Researcher: The target is putative StAR-related lipid transfer protein 10 from Monocercomonoides exilis: MLASKSIKMSKEQVSTFPNADELLDRMRKMSEDESLWKKSKTDSGVDIFEGKVSTKYRQFRGVGYVDQPLATMVSVVKDAEKRKQWNEQMMGNEVVEDISEHVKVIHSKFNGGAASNRDFCVFYTDHLSDTEYIDAQTSIIHEKCPVMKGFVRATCLISGTRMIAESPTRTKVFYLGQVDLGGMVPSFVANIVNMKQPLCIARMRDFAMKDAASSSSVPSSASTSPQEEKQNEEK

The starting binder is this nanobody: QVQLQESGGGLVQAGGSLRLSCKASGIILEGSTMTWYRQAPGKERELVALIIGDFITQTVDSVKGRFTISRDNVQNTVYLEMNNLKPEDTAVYYCNARLLGSDRDYWGQGTQVTVSS

A model of the two together, with the target as the first chain:
């Protein structure tokens, strides 16, 4: 019989990772499989769904649309500086292991709102084509991502964002997850937190529309510098 | 009272197979992180395989492709399927449970696996 404090552990590393393509395929299938979801409400222009079957992992899916091209929305989601501006709950996001351009281990920290702060250690992967962006992540154990004081280690079976080009100027956005927040959280609190997650689509949309408006303000200087140069040259 | 009880160990020839079981009583394992560890004589206890939730599994390099962890939530049991066993797999195998939202570990008593050359 060994006491937990006296147990000496080998430093052998956990070396297997989830299969990236299988994780993306699961994310894609879950986003589309209406048999998994029941609609809860529409809020801020986002259709919010919960899992049809109650499980220990709370499930959410959001579906919304943004009148911006896919490429714009990919920038909104992937650019760290932009993400900080619309993802108010995120306290930190650190790449713990950079496996490839599209496969990483990430340590994410989130403000818990009414509950304690949460963190995740996740295997992350993404893929971009001309018509689709998709990312997915799932919790793993990693030696460089030990549990931390001040955070409750949450577990993500899967979560991610999927964006489909509906047209050159409009993007359909899915955001879904199967998450256990961990800790001693009453069911009704956990459900409230879970049902707010899809609203990140509205925040992405609002940021994207504001960002695009800033970029398109150039009409006041359409062809920009030449007008000012012409004035100076005539003198 | 919380108990984890390992079984299925024994003596096996190299190349053979064993299936270890870890049955829990006093707690519900569903959704927890379940880990198999092993400890050979004179060595530190080492992680072998783990399962998070229903489908997230990880193993160490030394057993990759040979050992598979799984769970049966109805039986409140986690399994370690060990194939193509080698003498270096000889150890006491321990089951560990970390419940959802807890930093508290529960350990079983261990089961001996001996692989003869």
């Amino acid at each position: 019989m060994l006491a937990s404090k006296s147990i000496k552990m080998s430093k052998e590393q956990v070396s297997t990772f989830p299969n990236a393509d299988e994780l993306l395929d699961r994310m894609r299938k879950m986003s589309e499989d209406e048999s998994l979801w029941k609609k809860s409400k529409t809020d801020s222009g986002v259709d919010i769904f919960e899992g049809k079957v109650s499980t220990k992992y709370r499930q959410f899916r959001g579906v919304g649309y943004v009148d911006q091209p896919l490429a714009t929305m990919v920038s909104v989601v992937k650019d760290a500086e932009k993400r900080k501006q619309w993802n108010e709950q995120m306290m930190g996001n650190e790449v713990v292991e950079d496996i490839s351009e599209h496969v990483k281990v990430i340590h994410s920290k989130f403000n818990g709102g009414a509950a304690s702060n949460r963190d995740f250690c996740v295997f992350y992967t993404d893929h971009l084509s001309d018509t689709e962006y998709i990312d997915a992540q799932t919790s793993i154990i990693h030696e460089k991502c030990p549990v931390m004081k001040g955070f409750v280690r949450a577990t993500c079976l899967i979560s991610g964002t999927r964006m489909i080009a509906e047209s050159p100027t409009r993007t359909k956005v899915f955001y879904l997850g199967q998450v256990d927040l961990g800790g001693m959280v009453p069911s009704f609190v956990a459900n409230i937190v879970n049902m707010k997650q899809p609203l990140c689509i509205a925040r992405m949309r609002d940021f994207a529309m504001k960002d695009a408006a800033s970029s398109s303000s150039v009409p006041s200087s359409a062809s920009t510098s030449p007008q000012e140069e012409k004035q100076n040259e005539e003198k | 009272q919380v108990q984890l009880q390992e079984s299925g160990g024994g003596l096996v020839q190299a190349g053979g197979s064993l299936r270890l079981s870890c049955k829990a009583s006093g707690i519900i394992l569903e959704g927890s992180t379940m880990t198999w560890y092993r400890q050979a004589p004179g060595k530190e206890r080492e992680l072998v395989a783990l399962i998070i939730g229903d489908f997230i599994t990880q193993t160490v390099d030394s057993v990759k492709g040979r050992f598979t962890i799984s769970r049966d939530n109805v039986q409140n049991t986690v399994y370690l399927e060990m194939n193509n066993l080698k003498p270096e797999d000889t150890a006491v195998y321990y089951c560990n449970a970390r419940l959802l939202g807890s930093d508290r570990d529960y350990w079983g008593q261990g089961t001996q696996v001996t692989v003869s050359s």

Where does it sit?

Modeller: All structures and effects here are model predictions, and real binding may differ. Numbering runs sequentially along each chain. In CDR2, Phe55 lies against target Arg26 and Leu157, while Leu50 and Gln58 meet target Ile141. CDR3's Leu100 touches target Lys56 and Asp180, and the framework follows the target's N-terminal loop. Each candidate is compared with the template, the best design so far.

Researcher: What does I52R+D105E do?

Modeller: The modelled interaction gets much stronger, and this becomes the template. Binder Ile52 only grazes the site, whereas arginine rests on target Ser139 and Thr155 and hydrogen-bonds to the Ser139 backbone. A long donor plausibly suits that strand, though the mutations are not separated. Binder Glu105 just brushes target Ser4.

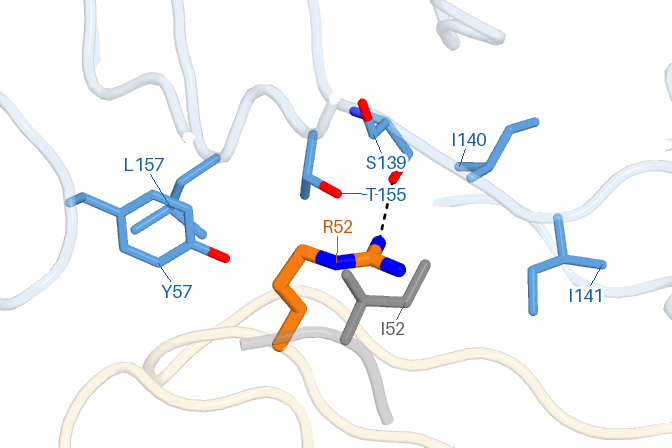
I52R, with the old side chain gray, the new orange, and target residues including Ser139 and Thr155 blue. The close-ups each come from a single predicted structure, whose polar contacts are dashed; the text follows the consensus of the predictions, so the two can differ.

Researcher: And D54E+I56V+L100Y?

Modeller: Predicted binding is about the same, so the template stays. Binder Glu54 gains a salt bridge to target Arg26, Val56 shifts to target Ile140, and Tyr100 trades target Lys56 and Asp180 for Leu157. Gains and losses may cancel.

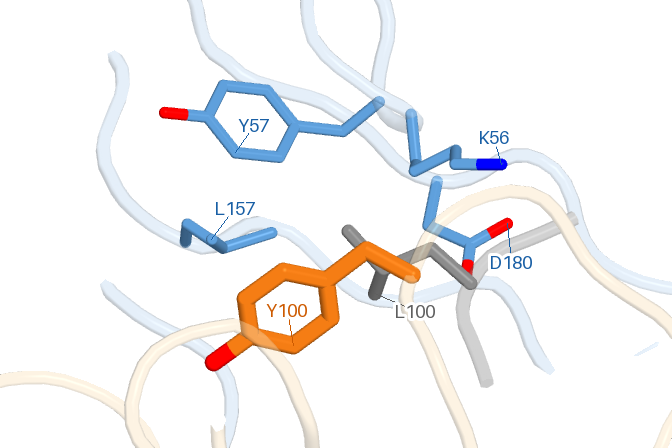
L100Y beside target Lys56, Tyr57, Leu157 and Asp180.

Researcher: What about F55Y+G101Y+D103Q?

Modeller: It is far less likely to bind, by the model, and has no reliable placement. The template's Gly101 hydrogen-bonds through its backbone to target Asp180. A ring might crowd that approach, but any of the three mutations could be responsible.

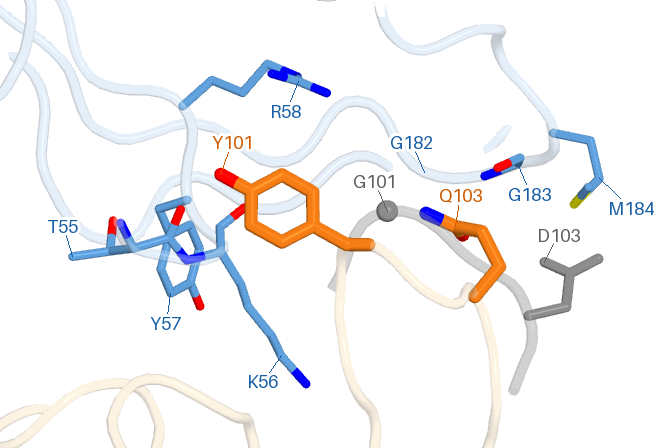
G101Y+D103Q overlaid on the template's pose, near target Tyr57 and Gly183.

Researcher: How does G53W+Q58V+E105V fare?

Modeller: The predicted effect is strongly negative, leaving the pose uncertain. Binder Gln58 normally lies on target Val14 and Ile140 and hydrogen-bonds to the Ile141 backbone. Valine's side chain cannot make that bond, which may contribute.

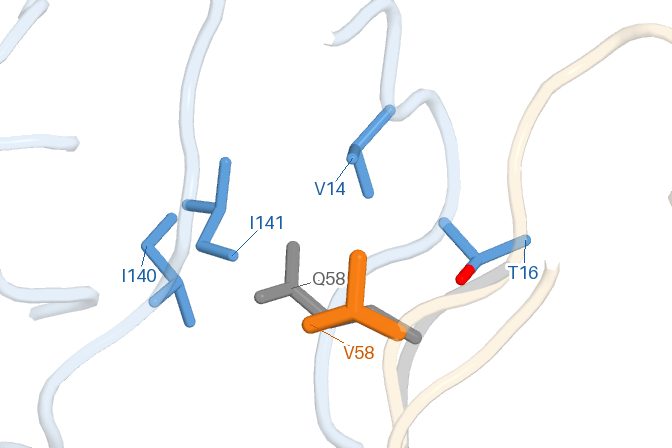
Q58V overlaid on the template's pose, near target Val14, Ile140 and Ile141.

Researcher: And G53Y+I56G+L99M?

Modeller: This is predicted to weaken binding greatly, with no dependable pose. Glycine removes binder Ile56's contact with target Pro18 and Thr138. Tyrosine adds bulk where binder Gly53 skims target Leu157, and space there may be limited.

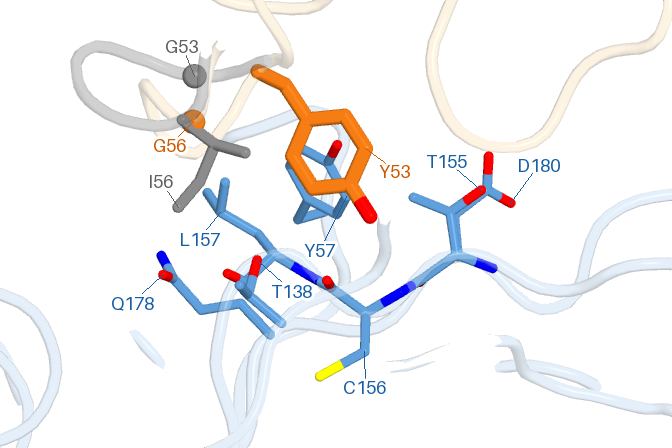
G53Y+I56G overlaid on the template's pose, near target Thr138 and Leu157.

Researcher: What happens with G31L+F55Y+L100F?

Modeller: The predicted effect is roughly neutral, and the template is kept. The nanobody sits differently: its Phe100 moves to target Phe17, Pro18 and Ile140, its Leu31 covers target Leu157, and its Tyr55 has no lasting contact.

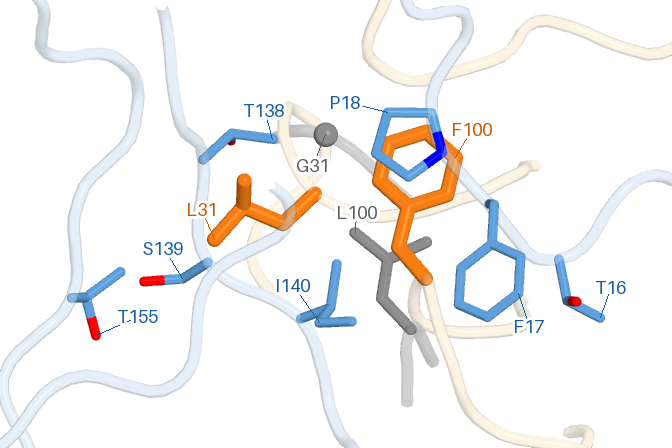
G31L+L100F near target Phe17, Pro18 and Ile140, with the template overlaid on the new pose.

Researcher: What of G31E+T33E+L100Y?

Modeller: The modelled interaction gets stronger, so all three enter the template. Binder Tyr100 keeps leucine's contacts with target Lys56, Tyr57 and Asp180, and its broader ring adds Leu157. Binder Glu31 settles against the oppositely charged target Lys56, while Glu33 finds no steady partner. L100Y also appears in a neutral candidate, so the combination may matter.

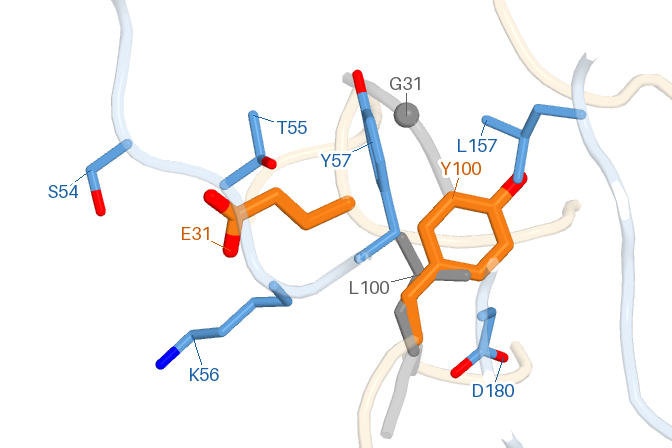
G31E+L100Y beside target Lys56, Tyr57, Leu157 and Asp180.

Researcher: And R104Y+E105L?

Modeller: Predicted binding hardly changes, and neither is kept. Binder Leu105 gains packing against target Lys5 and Ile7, but replacing binder Arg104 gives up target Leu2, perhaps an even trade.

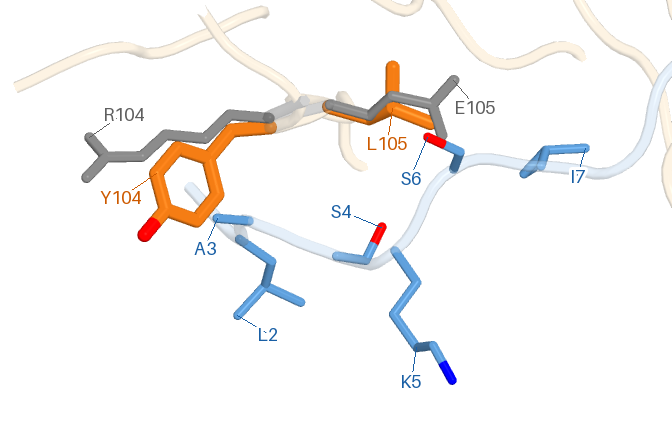
R104Y+E105L beside target Leu2, Lys5 and Ile7.

Researcher: What does L50Y+D54E+I56V do?

Modeller: It is more likely to bind, by the model, and becomes the template. Binder Tyr50 covers target Ile141 as leucine does, now joined by binder Leu47. Binder Arg52 adds hydrogen bonds to target Thr138 and the Cys156 backbone. The binder's Glu54 and Val56 make only glancing contacts, and its salt bridge from Asp54 to target Arg26 goes. Tyrosine may help seat its neighbours, though it is not tested alone.

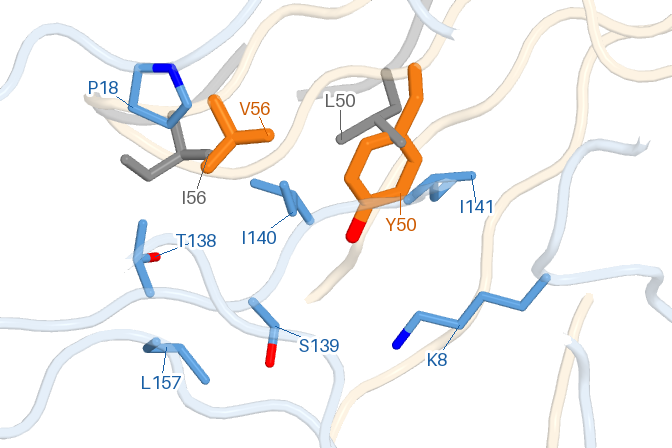
L50Y+I56V beside target Pro18, Thr138 and Ile141.

Researcher: How about E33N+R52Y?

Modeller: The modelled interaction gets much weaker, and no trustworthy pose emerges. In the template, Glu33 now forms a salt bridge with target Lys8, which neutral asparagine cannot. Nor can tyrosine match binder Arg52's several hydrogen-bond donors. Either loss could matter.

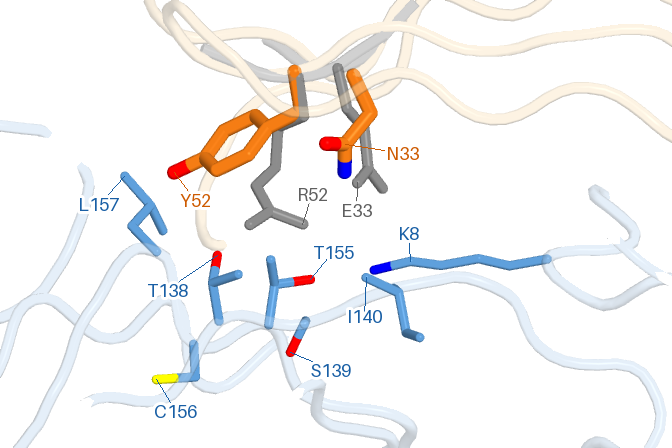
E33N+R52Y overlaid on the template's pose, near target Lys8, Thr138, Ser139 and Cys156.

Researcher: And Y50L+V56T+S102T?

Modeller: The predicted effect is strongly negative. Binder Thr56 gains a hydrogen bond to target Thr138, and Thr102 grazes target Gly183. However, binder Arg52 loses its bonds to target Thr138 and Cys156, and binder Leu47 leaves target Ile141. That fits a supporting role for Tyr50, although Thr56 might also compete with the arginine.

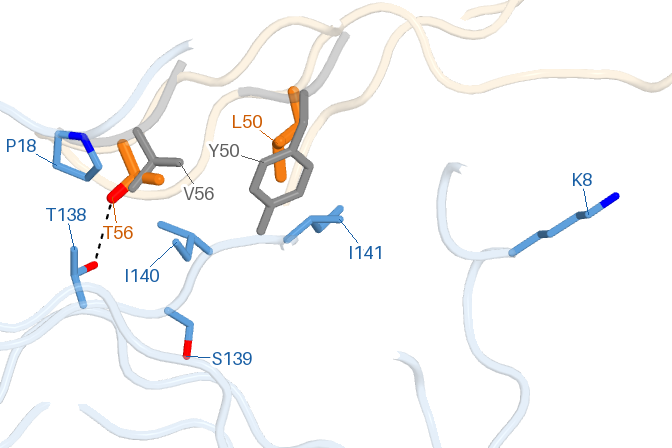
Y50L+V56T beside target Thr138 and Ile141.

Researcher: What follows from E31A+Y50D+D103Y?

Modeller: Binding is predicted to weaken sharply, with the placement unresolved. Aspartate puts a charge where binder Tyr50 covers the hydrophobic target Ile141, and replacing binder Asp103 may break its hydrogen bond to the target's Gly183 backbone.

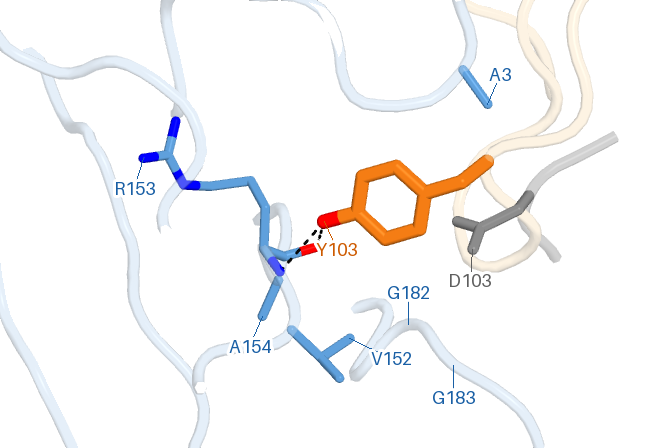
D103Y near target Gly182 and Gly183.

Researcher: And F55G+S102E?

Modeller: By the model, this candidate is much less likely to bind. Binder Phe55 rests on the target helix at Glu22, Leu23 and Arg26, and glycine has no side chain to fill that space. Binder Glu102 also loses serine's light touch on target Asp180 and Gly183. The missing ring is a plausible cause.

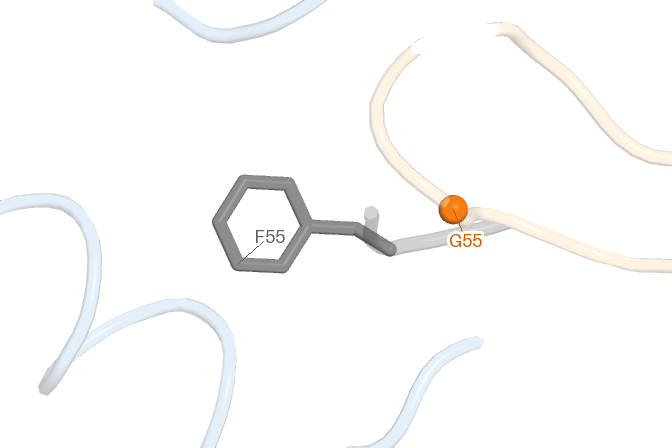
F55G, with the template overlaid on the new pose and no target residue close enough to draw.

Researcher: What about F55Y+Q58E+Y100R?

Modeller: The modelled interaction gets far weaker, without a credible pose. Binder Gln58 hydrogen-bonds to the target backbone at Thr16 and Ile141, and glutamate lacks its amide donor. Arginine also replaces the ring lying on target Tyr57 and Leu157. Their shares of the loss are unclear.

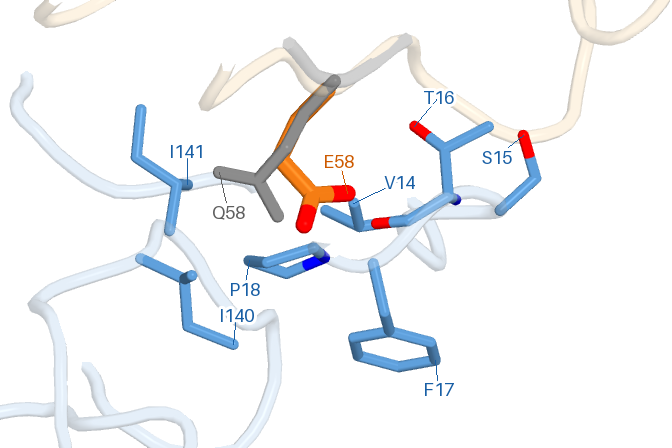
Q58E overlaid on the template's pose, near target Val14, Thr16 and Ile141.

Researcher: And Y50D+R98S?

Modeller: The predicted effect is large and negative. Serine removes a positive charge near target Lys8, which ought to ease repulsion. Binder Asp50 still touches target Ile141, but binder Leu47 no longer does, and Arg52 loses its bond to target Thr138. A small charged residue probably suits this hydrophobic spot poorly.

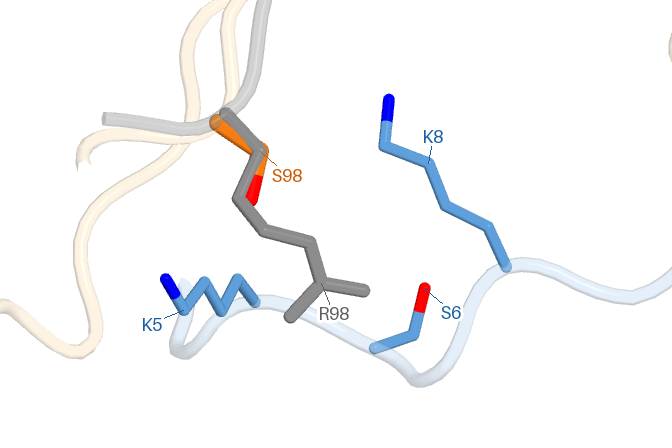
R98S near target Lys5, Ser6 and Lys8.

Researcher: Which design comes out best?

Modeller: The template carrying G31E+T33E+L50Y+I52R+D54E+I56V+L100Y+D105E has a confidently modelled interface and is predicted to bind much more strongly than the start: QVQLQESGGGLVQAGGSLRLSCKASGIILEESEMTWYRQAPGKERELVAYIRGEFVTQTVDSVKGRFTISRDNVQNTVYLEMNNLKPEDTAVYYCNARLYGSDREYWGQGTQVTVSS

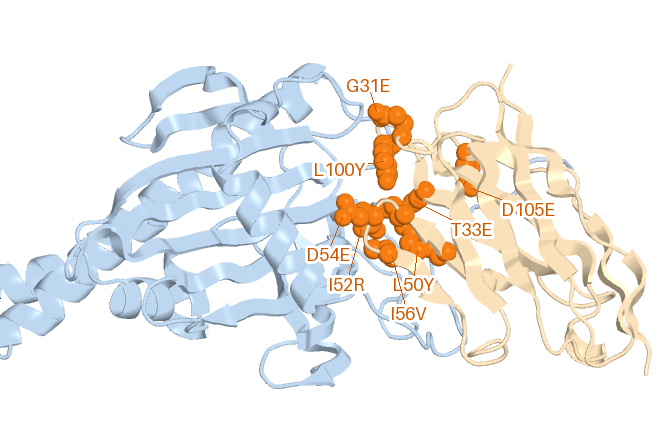
The final complex, with the target pale blue, the binder pale orange and the mutated side chains as orange spheres.

Researcher: What does this target want from a binder?

Modeller: The predictions favor a CDR2 that combines packing with hydrogen bonds to the target backbone: Tyr50 over target Ile141, Arg52 reaching target Ser139 and Cys156, Phe55 on the helix, and Gln58 bridging target Thr16 and Ile141. Around it, they favor an acidic residue 33 near target Lys8, Tyr100 across target Tyr57 and Leu157, and Gly101 and Asp103 bonding to target Asp180 and Gly183. They disfavor candidates with aspartate at binder position 50, large rings at 52, 53 or 101, glycine at 55 or 56, or no amide at 58. Since the mutations come in groups, each single-position preference remains an inference.